# A nanobody interface with a DUF1330 protein

The target is a DUF1330 domain-containing protein from Bacteroidota, and the sequence used here may be just one domain of it. The site is formed by helices lying alongside β-strands, and it presents a mixture of aromatic, aliphatic, polar and charged side chains.

Target sequence: MKKLLLLLIILFGCSTQSSKNKVGMQFLLDVKYQQKYENAYQEYRENIAPILNGAEMYIAKIDGNGVQGANYINLVTAKNEEHLNSVLEEVLKSKYHSEYHLKIGKEKGDVIVISTVRFEFK

The binder is a nanobody (VHH) of 123 residues, with three variable loops called CDR1, CDR2 and CDR3.

Starting sequence: QVQLQESGGGLVQAGGSLRLSCAASGQTGITDNMGWFRQAPGKEREFVALIGVFYGNTYYADSVQGRFTISRDNAETTVYLQMNSLKPEDTAVYYCAAGRGPNPRRAEEYDYWGQGTQVTVSS

Predicted complex (target, then binder):
């Protein structure tokens, strides 16, 4: 019984790494100073790269009419939900997250969050 | 699993102030928004304020705009509701909530709730 339980823990650990359903989190943003935002984001992504643990981060400029005036998409993707949650926790504790917010002028209202959603790739 | 614990409720005179706290523990990375809701006797639970975890964006019900301030401690997973210029109609049980749904002003979008703290505003 104890040996079987230990074997099941090992097998489940390996199985969770092979999940086929990626997940992510999306922010739709209204960015007042686009070049300032892009420069700050690039620096931020480079600084947090060591703690992403294989998660990927992107931004995209919205071409055309965004929902409620959104002009940027900010994305984080991960291999599964457990991975996403772990990375987000570490990023939130990082000094680079606070520095990013300062550089984009978040407290000044230079970046407004229109929506935040989680998603799963199908 | 996320556990939420409210504190700071009590009795206060009209025009007074109170500060509510909501300490979150557990797997806090699974929530995207934290909010305050309230329920007065004989009324439905209503939205008060919310804060986004990642960007710190805030939103308020019209009835509390300019009087209440939601904030979050950067070092901890504690959310605060500073309530100023309190009125008798603010009397309610105040609930802290955490969730990840796309419509965070709606109570249905919150998966985790505290037990509530009573706020009573006397005239």

Numbering runs sequentially along each chain and follows no antibody scheme. All structures and binding outcomes here are computed, and none is measured experimentally. Each trial mutates the working design, meaning the best so far, and is compared with it.

## Across the three loops

Trial 1 makes I30T in CDR1 and F54S in CDR2. The starting design has no dependable docked position, so neither old residue has known partners. For this binder, the pair is predicted to hinder binding. The variant's placement is also uncertain, leaving no contacts to explain the result.

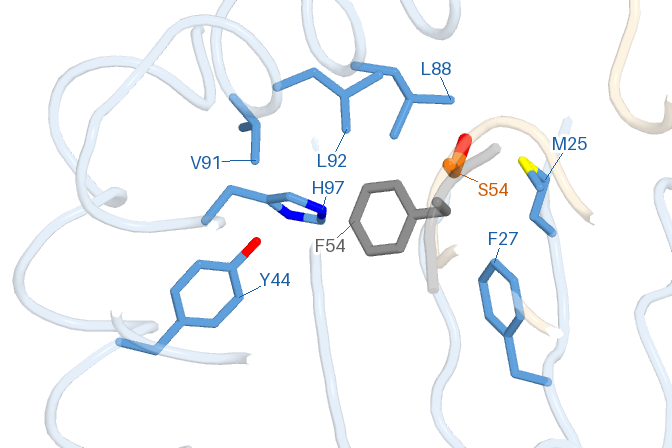
F54S is shown near target Phe27, Leu88 and His97, with the old side chain gray, the new one orange and target residues blue. These views use one predicted model apiece and draw its polar contacts as dashes; some don't hold up in repeat predictions, and the text doesn't count them.

Trial 2 combines Y55H in CDR2 with R100K in CDR3, again with no known contacts for the old residues. In our computational screen, these mutations are predicted to weaken binding. The docking remains unresolved, and neither can be singled out.

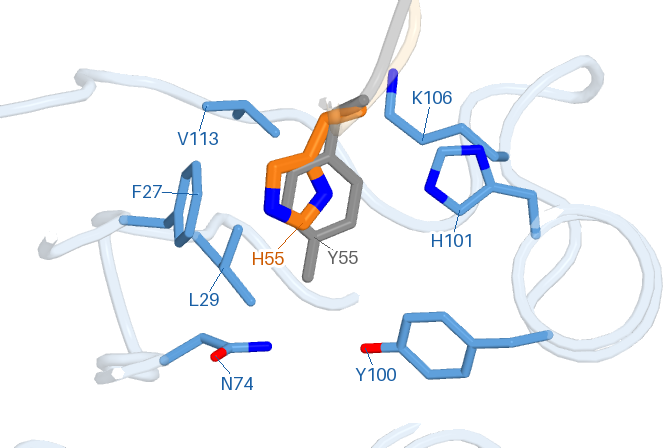
Y55H is shown with target Phe27, Asn74 and Tyr100.

Trial 3 makes I30F in CDR1, where the isoleucine has no established partners. Following I30F, the modelled complex is far more stable, and this becomes the working design. The nanobody now has a defined position, with its Phe30 against the target's helical Asn85, Leu88 and Leu92. A broad ring probably covers this largely nonpolar patch better than isoleucine can.

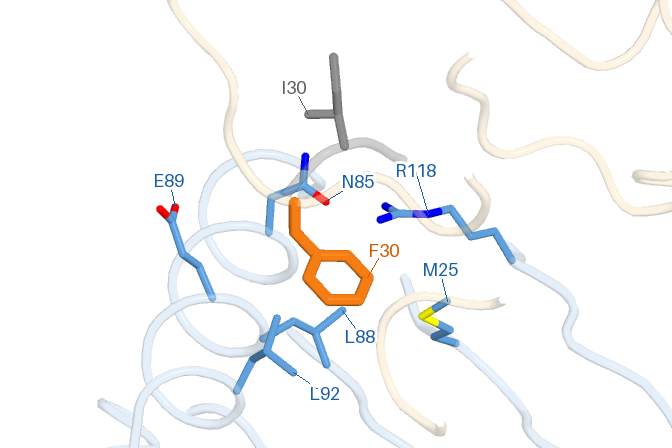
I30F is shown with target Asn85, Leu88 and Leu92.

Trial 4 makes T31L next door, replacing a threonine with no consistent target contact. The sequence containing T31L is predicted to bind more loosely and is set aside. The leucine only grazes target Arg118, so it may add greasy surface without burying it.

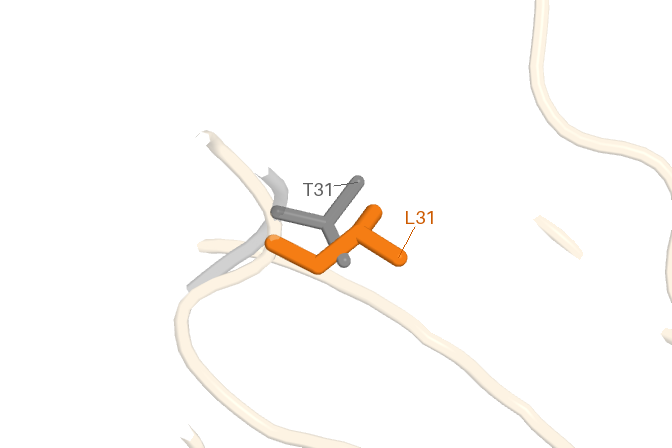
T31L is shown with no target residue close enough to draw.

Trial 5 makes G101N in CDR3, where the glycine has no lasting contact with the target. For this binder, the mutation is expected to hinder binding, so the glycine stays. The asparagine does hydrogen-bond to the backbone of target Thr116, and the contacts do not explain the decline.

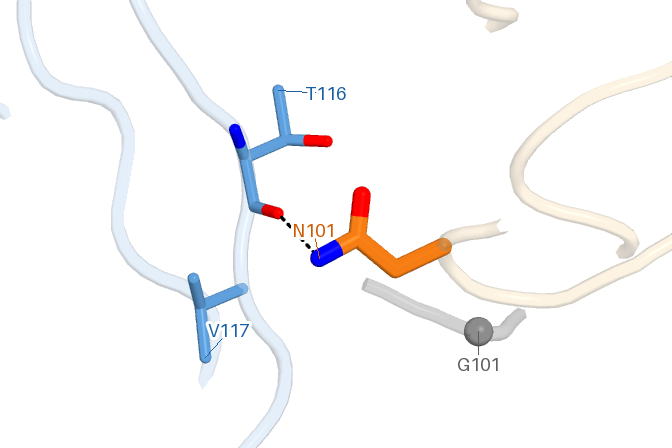
G101N is shown with target Thr116 and Val117.

## CDR2 and the neighbouring loops

Trial 6 pairs F54S with Y55W in CDR2. Binder Phe54 rests against target Phe27, Leu88, Val91 and His97, while its backbone hydrogen-bonds to His97 and His101. Binder Tyr55 lies against target Phe27, Leu29, Tyr100, His101, Lys106 and Val113, and hydrogen-bonds to Asn74 and Tyr100. The pair is predicted to weaken binding greatly and is dropped. The nanobody no longer docks reliably. Serine may leave a nonpolar hollow empty, and tryptophan may be too large for the tyrosine's place, but these effects cannot be separated.

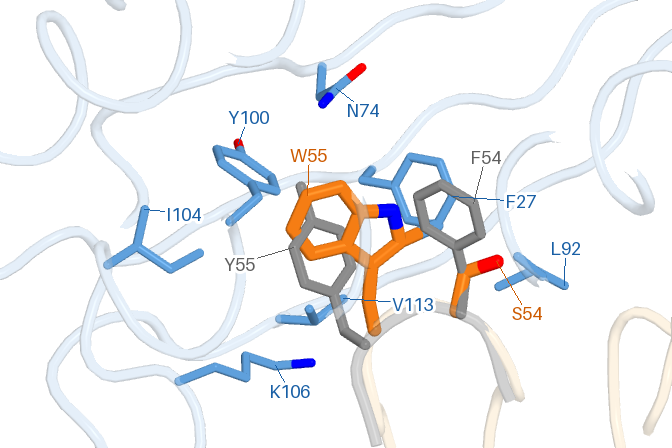
Y55W and F54S are shown with target Phe27, Leu92 and Tyr100.

Trial 7 combines N57D in CDR2 with R100E in CDR3. Binder Asn57 rests on target Val113. Binder Arg100 forms a salt bridge with target Glu81 but presses against the similarly charged Arg118. Following these mutations, the modelled complex is more stable, and both enter the working design.

The new Asp57 keeps the Val113 contact, hydrogen-bonds to that residue's backbone and forms a salt bridge with target Lys106. The new Glu100 pairs with target Arg118, although it is now near a like charge in Glu81. Elsewhere, binder Thr28 reaches target Asn85, and Tyr55 loses touch with target His101. Matching the target's positive charges is a likely benefit, though each mutation's share is unknown.

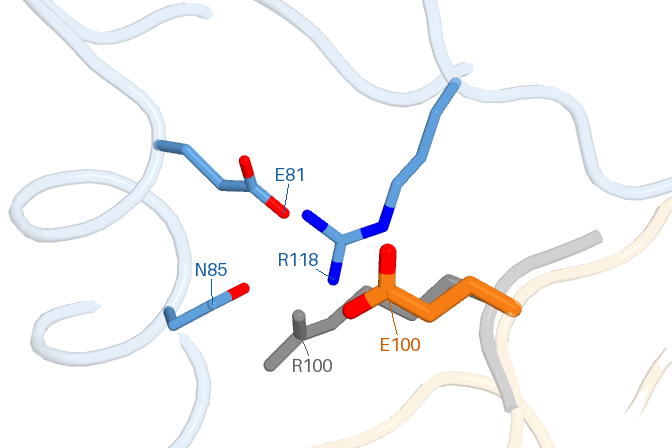
R100E is shown with target Glu81, Asn85 and Arg118.

Trial 8 makes D32W in CDR1 and F54K in CDR2. Binder Asp32 lies against target Met25 and Arg118, forming a salt bridge with the latter, while Phe54 sits among target Phe27, Leu88, Val91 and His97. This sequence is predicted to bind far more loosely and is discarded. No dependable binding position remains. Losing a salt bridge and placing a charge in nonpolar surroundings could each be responsible.

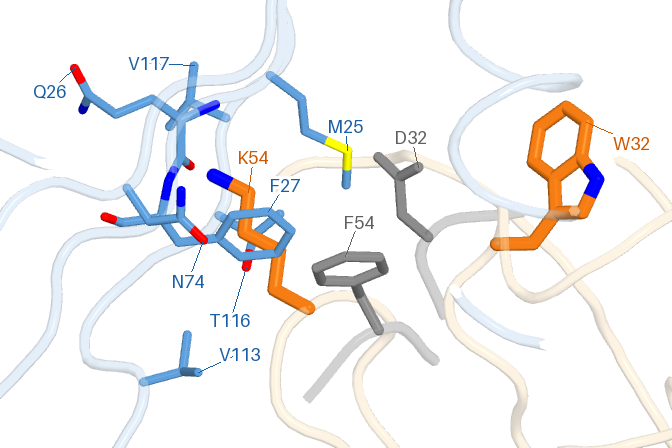
F54K and D32W are laid onto the earlier design's pose, with target Met25, Phe27 and Val113.

Trial 9 makes G52E in CDR2, where the glycine has no regular partner. For this binder, the mutation is predicted to be roughly binding-neutral, and the working design is unchanged. The glutamate brushes target Phe27, Val113 and Thr116, which suggests there is room for it but little to gain here.

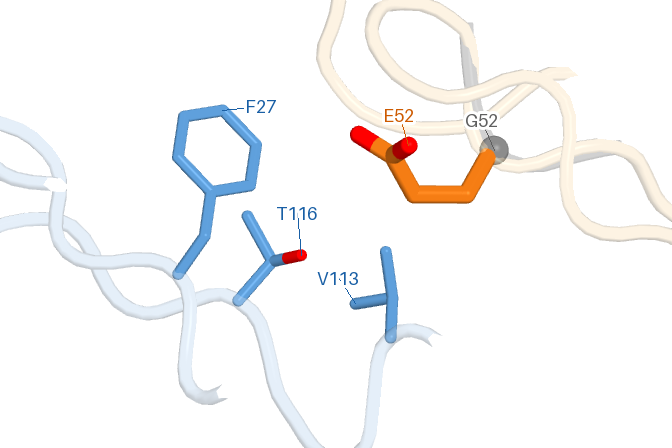
G52E is shown with target Phe27, Val113 and Thr116.

Trial 10 makes D57P, replacing the aspartate that engages target Lys106 and Val113. In our computational screen, this is predicted to weaken binding sharply, so Asp57 stays. The docking becomes uncertain. Proline's side chain can form neither the salt bridge nor the hydrogen bond. Because uncharged asparagine allowed docking earlier, proline's rigid ring may also be distorting the loop.

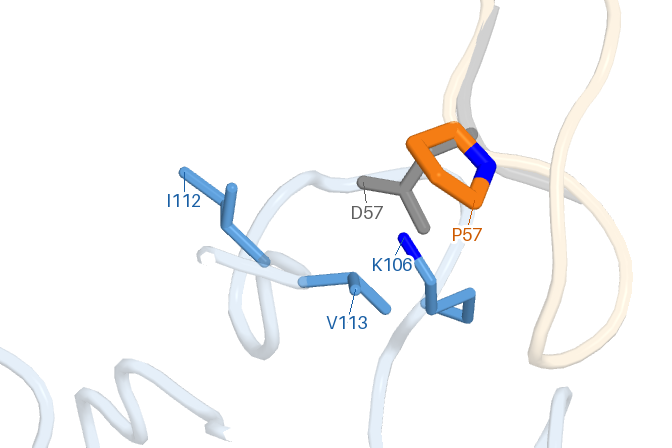
D57P is laid onto the earlier design's pose, with target Lys106, Ile112 and Val113.

Trial 11 pairs F54N with D57L, replacing the ring beside target Phe27 and Leu88 and the acid beside Lys106. Following these mutations, the modelled complex is much less stable, and neither is kept. Again the nanobody cannot be placed with confidence. A plausible reason is mismatched chemistry at both positions: a polar amide faces nonpolar residues, and a hydrocarbon faces a charge.

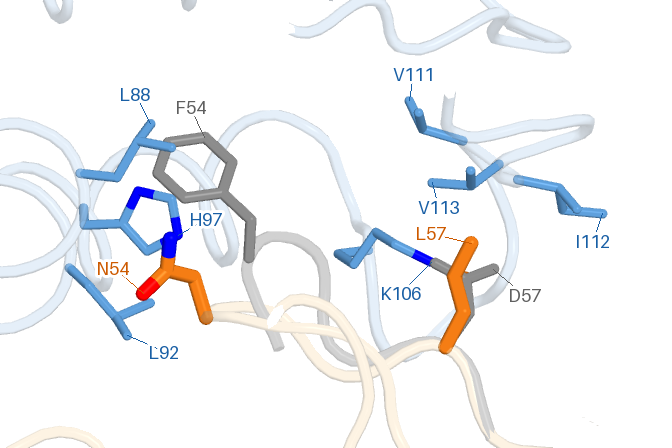
F54N and D57L are laid onto the earlier design's pose, with target Leu88, His97 and Lys106.

## Loop edges and the aromatic contacts

Trial 12 repeats T31L, now with Asp57 and Glu100 in the binder and the threonine still lacking a consistent partner. The sequence is predicted to bind more loosely and is set aside. The leucine finds no partner either. Binder Tyr55 regains target His101, while Thr28 loses target Asn85. As before, an exposed leucine may bring a cost with no return.

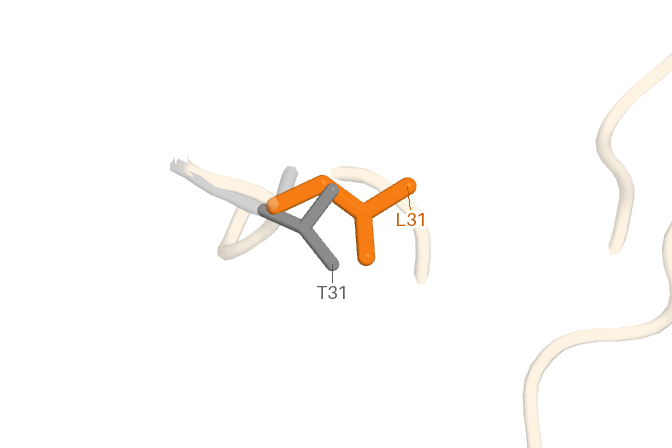
T31L is shown without target residues, as none lies near enough.

Trial 13 brings G52E and G101N together, replacing glycines that make no lasting target contact. For this binder, the pair is predicted to help binding, and both join the working design. Glu52 settles against target Thr116, while Asn101 holds no steady contact. Binder Thr28 gains target Ser86, Phe54 gains Leu92, and Phe30 loses Met25.

Alone, G52E was predicted to be neutral and G101N unfavorable, the latter in an earlier design. Together they may adjust how the loops sit, though the contacts do not establish this. Single mutations can be poor guides to their combination.

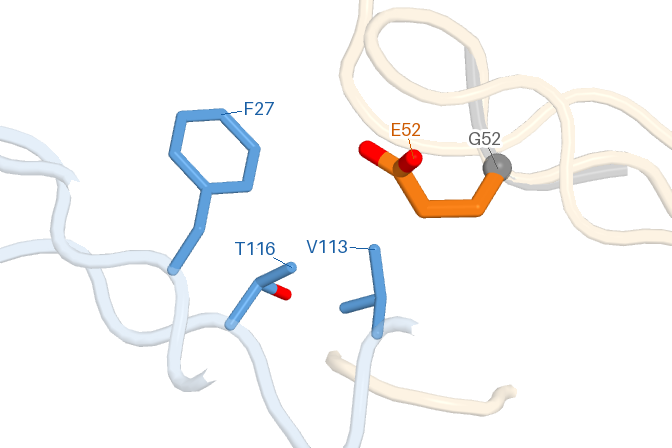
G52E is shown alongside target Phe27, Val113 and Thr116.

Trial 14 makes D57G and Y59N in CDR2. Binder Asp57 engages target Lys106 and Val113, whereas Tyr59 only skims Val113. These mutations are predicted to weaken binding greatly and are dropped. The glycine has just a faint contact with Lys106, and the asparagine has no regular partner. Losing the aspartate's salt bridge and hydrogen bond is a likely cause, although Y59N may contribute.

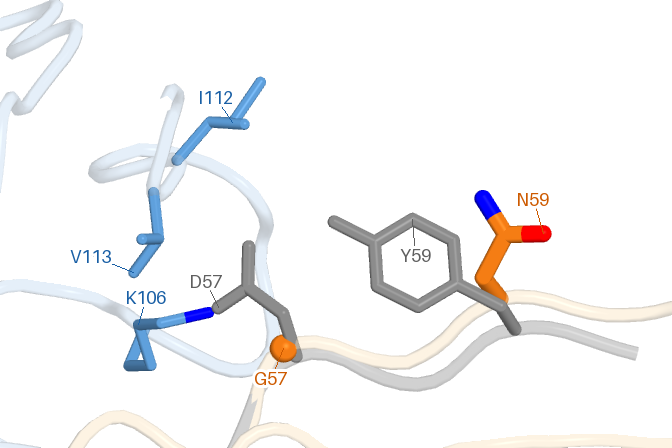
D57G and Y59N are shown with target Lys106, Ile112 and Val113.

Trial 15 makes T28I in CDR1, where the threonine rests on target Ser86. Following T28I, the modelled complex is far less stable, so the threonine stays. The isoleucine merely grazes target Asn85. Binder Phe30 loses target Leu88, and Asp32 no longer nestles against Met25 and Arg118.

New contacts do appear: the backbone of binder Thr31 hydrogen-bonds to target Arg118, Asn101 bonds to the backbone of Thr116, and Phe54 touches target Met57. The larger, nonpolar side chain seems to shift CDR1, and these gains apparently do not compensate.

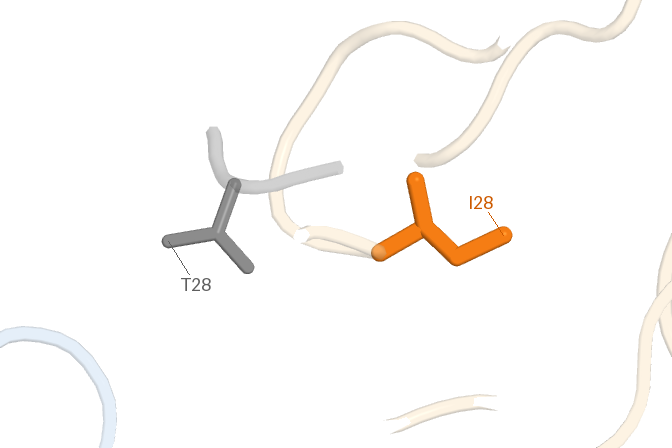
T28I is shown with the old binder laid onto the new pose and no target residue close enough to draw.

Trial 16 combines E52L and Y55V. Binder Glu52 rests on target Thr116, and Tyr55 has broad nonpolar contacts along with hydrogen bonds to target Asn74 and Tyr100. This sequence is predicted to bind much more loosely and is discarded. The leucine makes no steady contact, and the valine reaches only target Phe27 and Val113.

Binder Asp32 also loses target Met25, Phe54 loses its backbone bond to His101, and Asp57 loses its bond to Val113. Valine probably lacks the reach and hydroxyl this spot needs, though E52L may share responsibility.

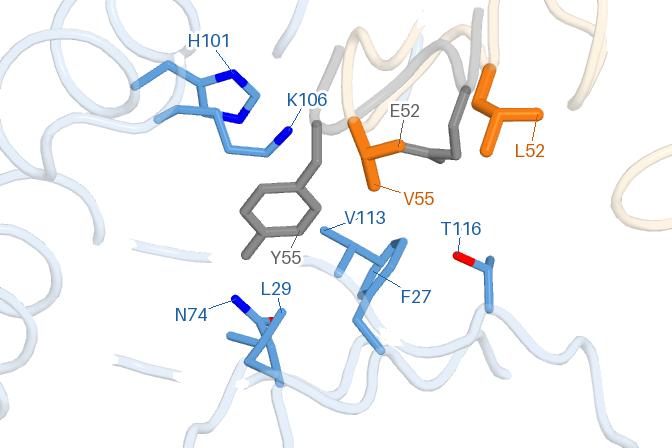
Y55V and E52L are shown with target Phe27, Asn74, Val113 and Thr116.

Trial 17 makes F54Y and Y59F, adding a hydroxyl to one ring and removing it from another. Binder Phe54 sits among target Phe27, Leu88, Val91, Leu92 and His97, while Tyr59 lightly touches Val113. For this binder, the pair is predicted to hinder binding severely and is not kept.

Tyr54 hydrogen-bonds to target Tyr44 but gives up Val91 and the backbone bond to His101, and Phe59 has no stable partner. Binder Thr28 also loses target Ser86, and Asp32 loses Met25. Accommodating the hydroxyl may displace the ring at position 54, but Y59F cannot be ruled out.

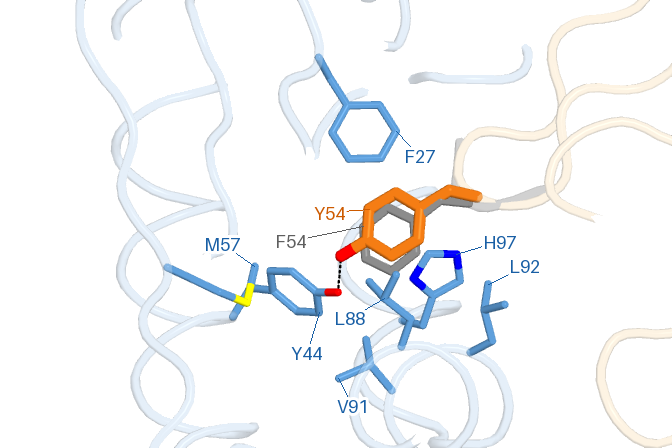
F54Y is shown with target Tyr44, Val91 and His97.

## The whole interface

The best design comes from trial 13 and carries I30F, G52E, N57D, R100E and G101N. It is predicted to bind far better than the start, with a confidently modelled interface that also places the binder's framework Asn74 against target Leu92.

Final sequence: QVQLQESGGGLVQAGGSLRLSCAASGQTGFTDNMGWFRQAPGKEREFVALIEVFYGDTYYADSVQGRFTISRDNAETTVYLQMNSLKPEDTAVYYCAAGENPNPRRAEEYDYWGQGTQVTVSS

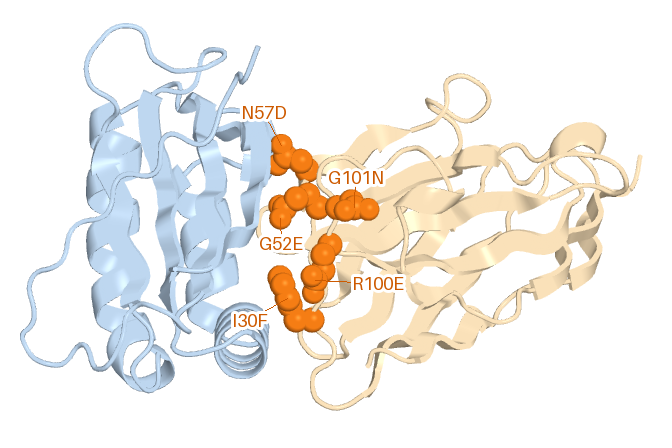
The final complex is shown with the target pale blue, the binder pale orange and side chains that differ from the start as orange spheres.

The predictions favor an aromatic core on the binder. Phe30 covers the target helix at Asn85, Leu88, Glu89 and Leu92, and is the only mutation to give a predicted gain alone. Phe54 fits the nonpolar patch around target Phe27, Leu88 and Val91, while Tyr55 supplies both a ring and hydrogen bonds to target Asn74 and Tyr100. Every variant replacing Phe54 or Tyr55 fares worse, although each carries another mutation too.

Around that core, the predictions favor acids facing the target's bases: Asp57 at Lys106, and Asp32 and Glu100 at Arg118. They also favor small, polar threonines at binder positions 28 and 31, and Glu52 together with Asn101. They disfavor larger aliphatic residues at 28 and 31, proline at 57, and variants that strip away the CDR2 rings or the salt bridges.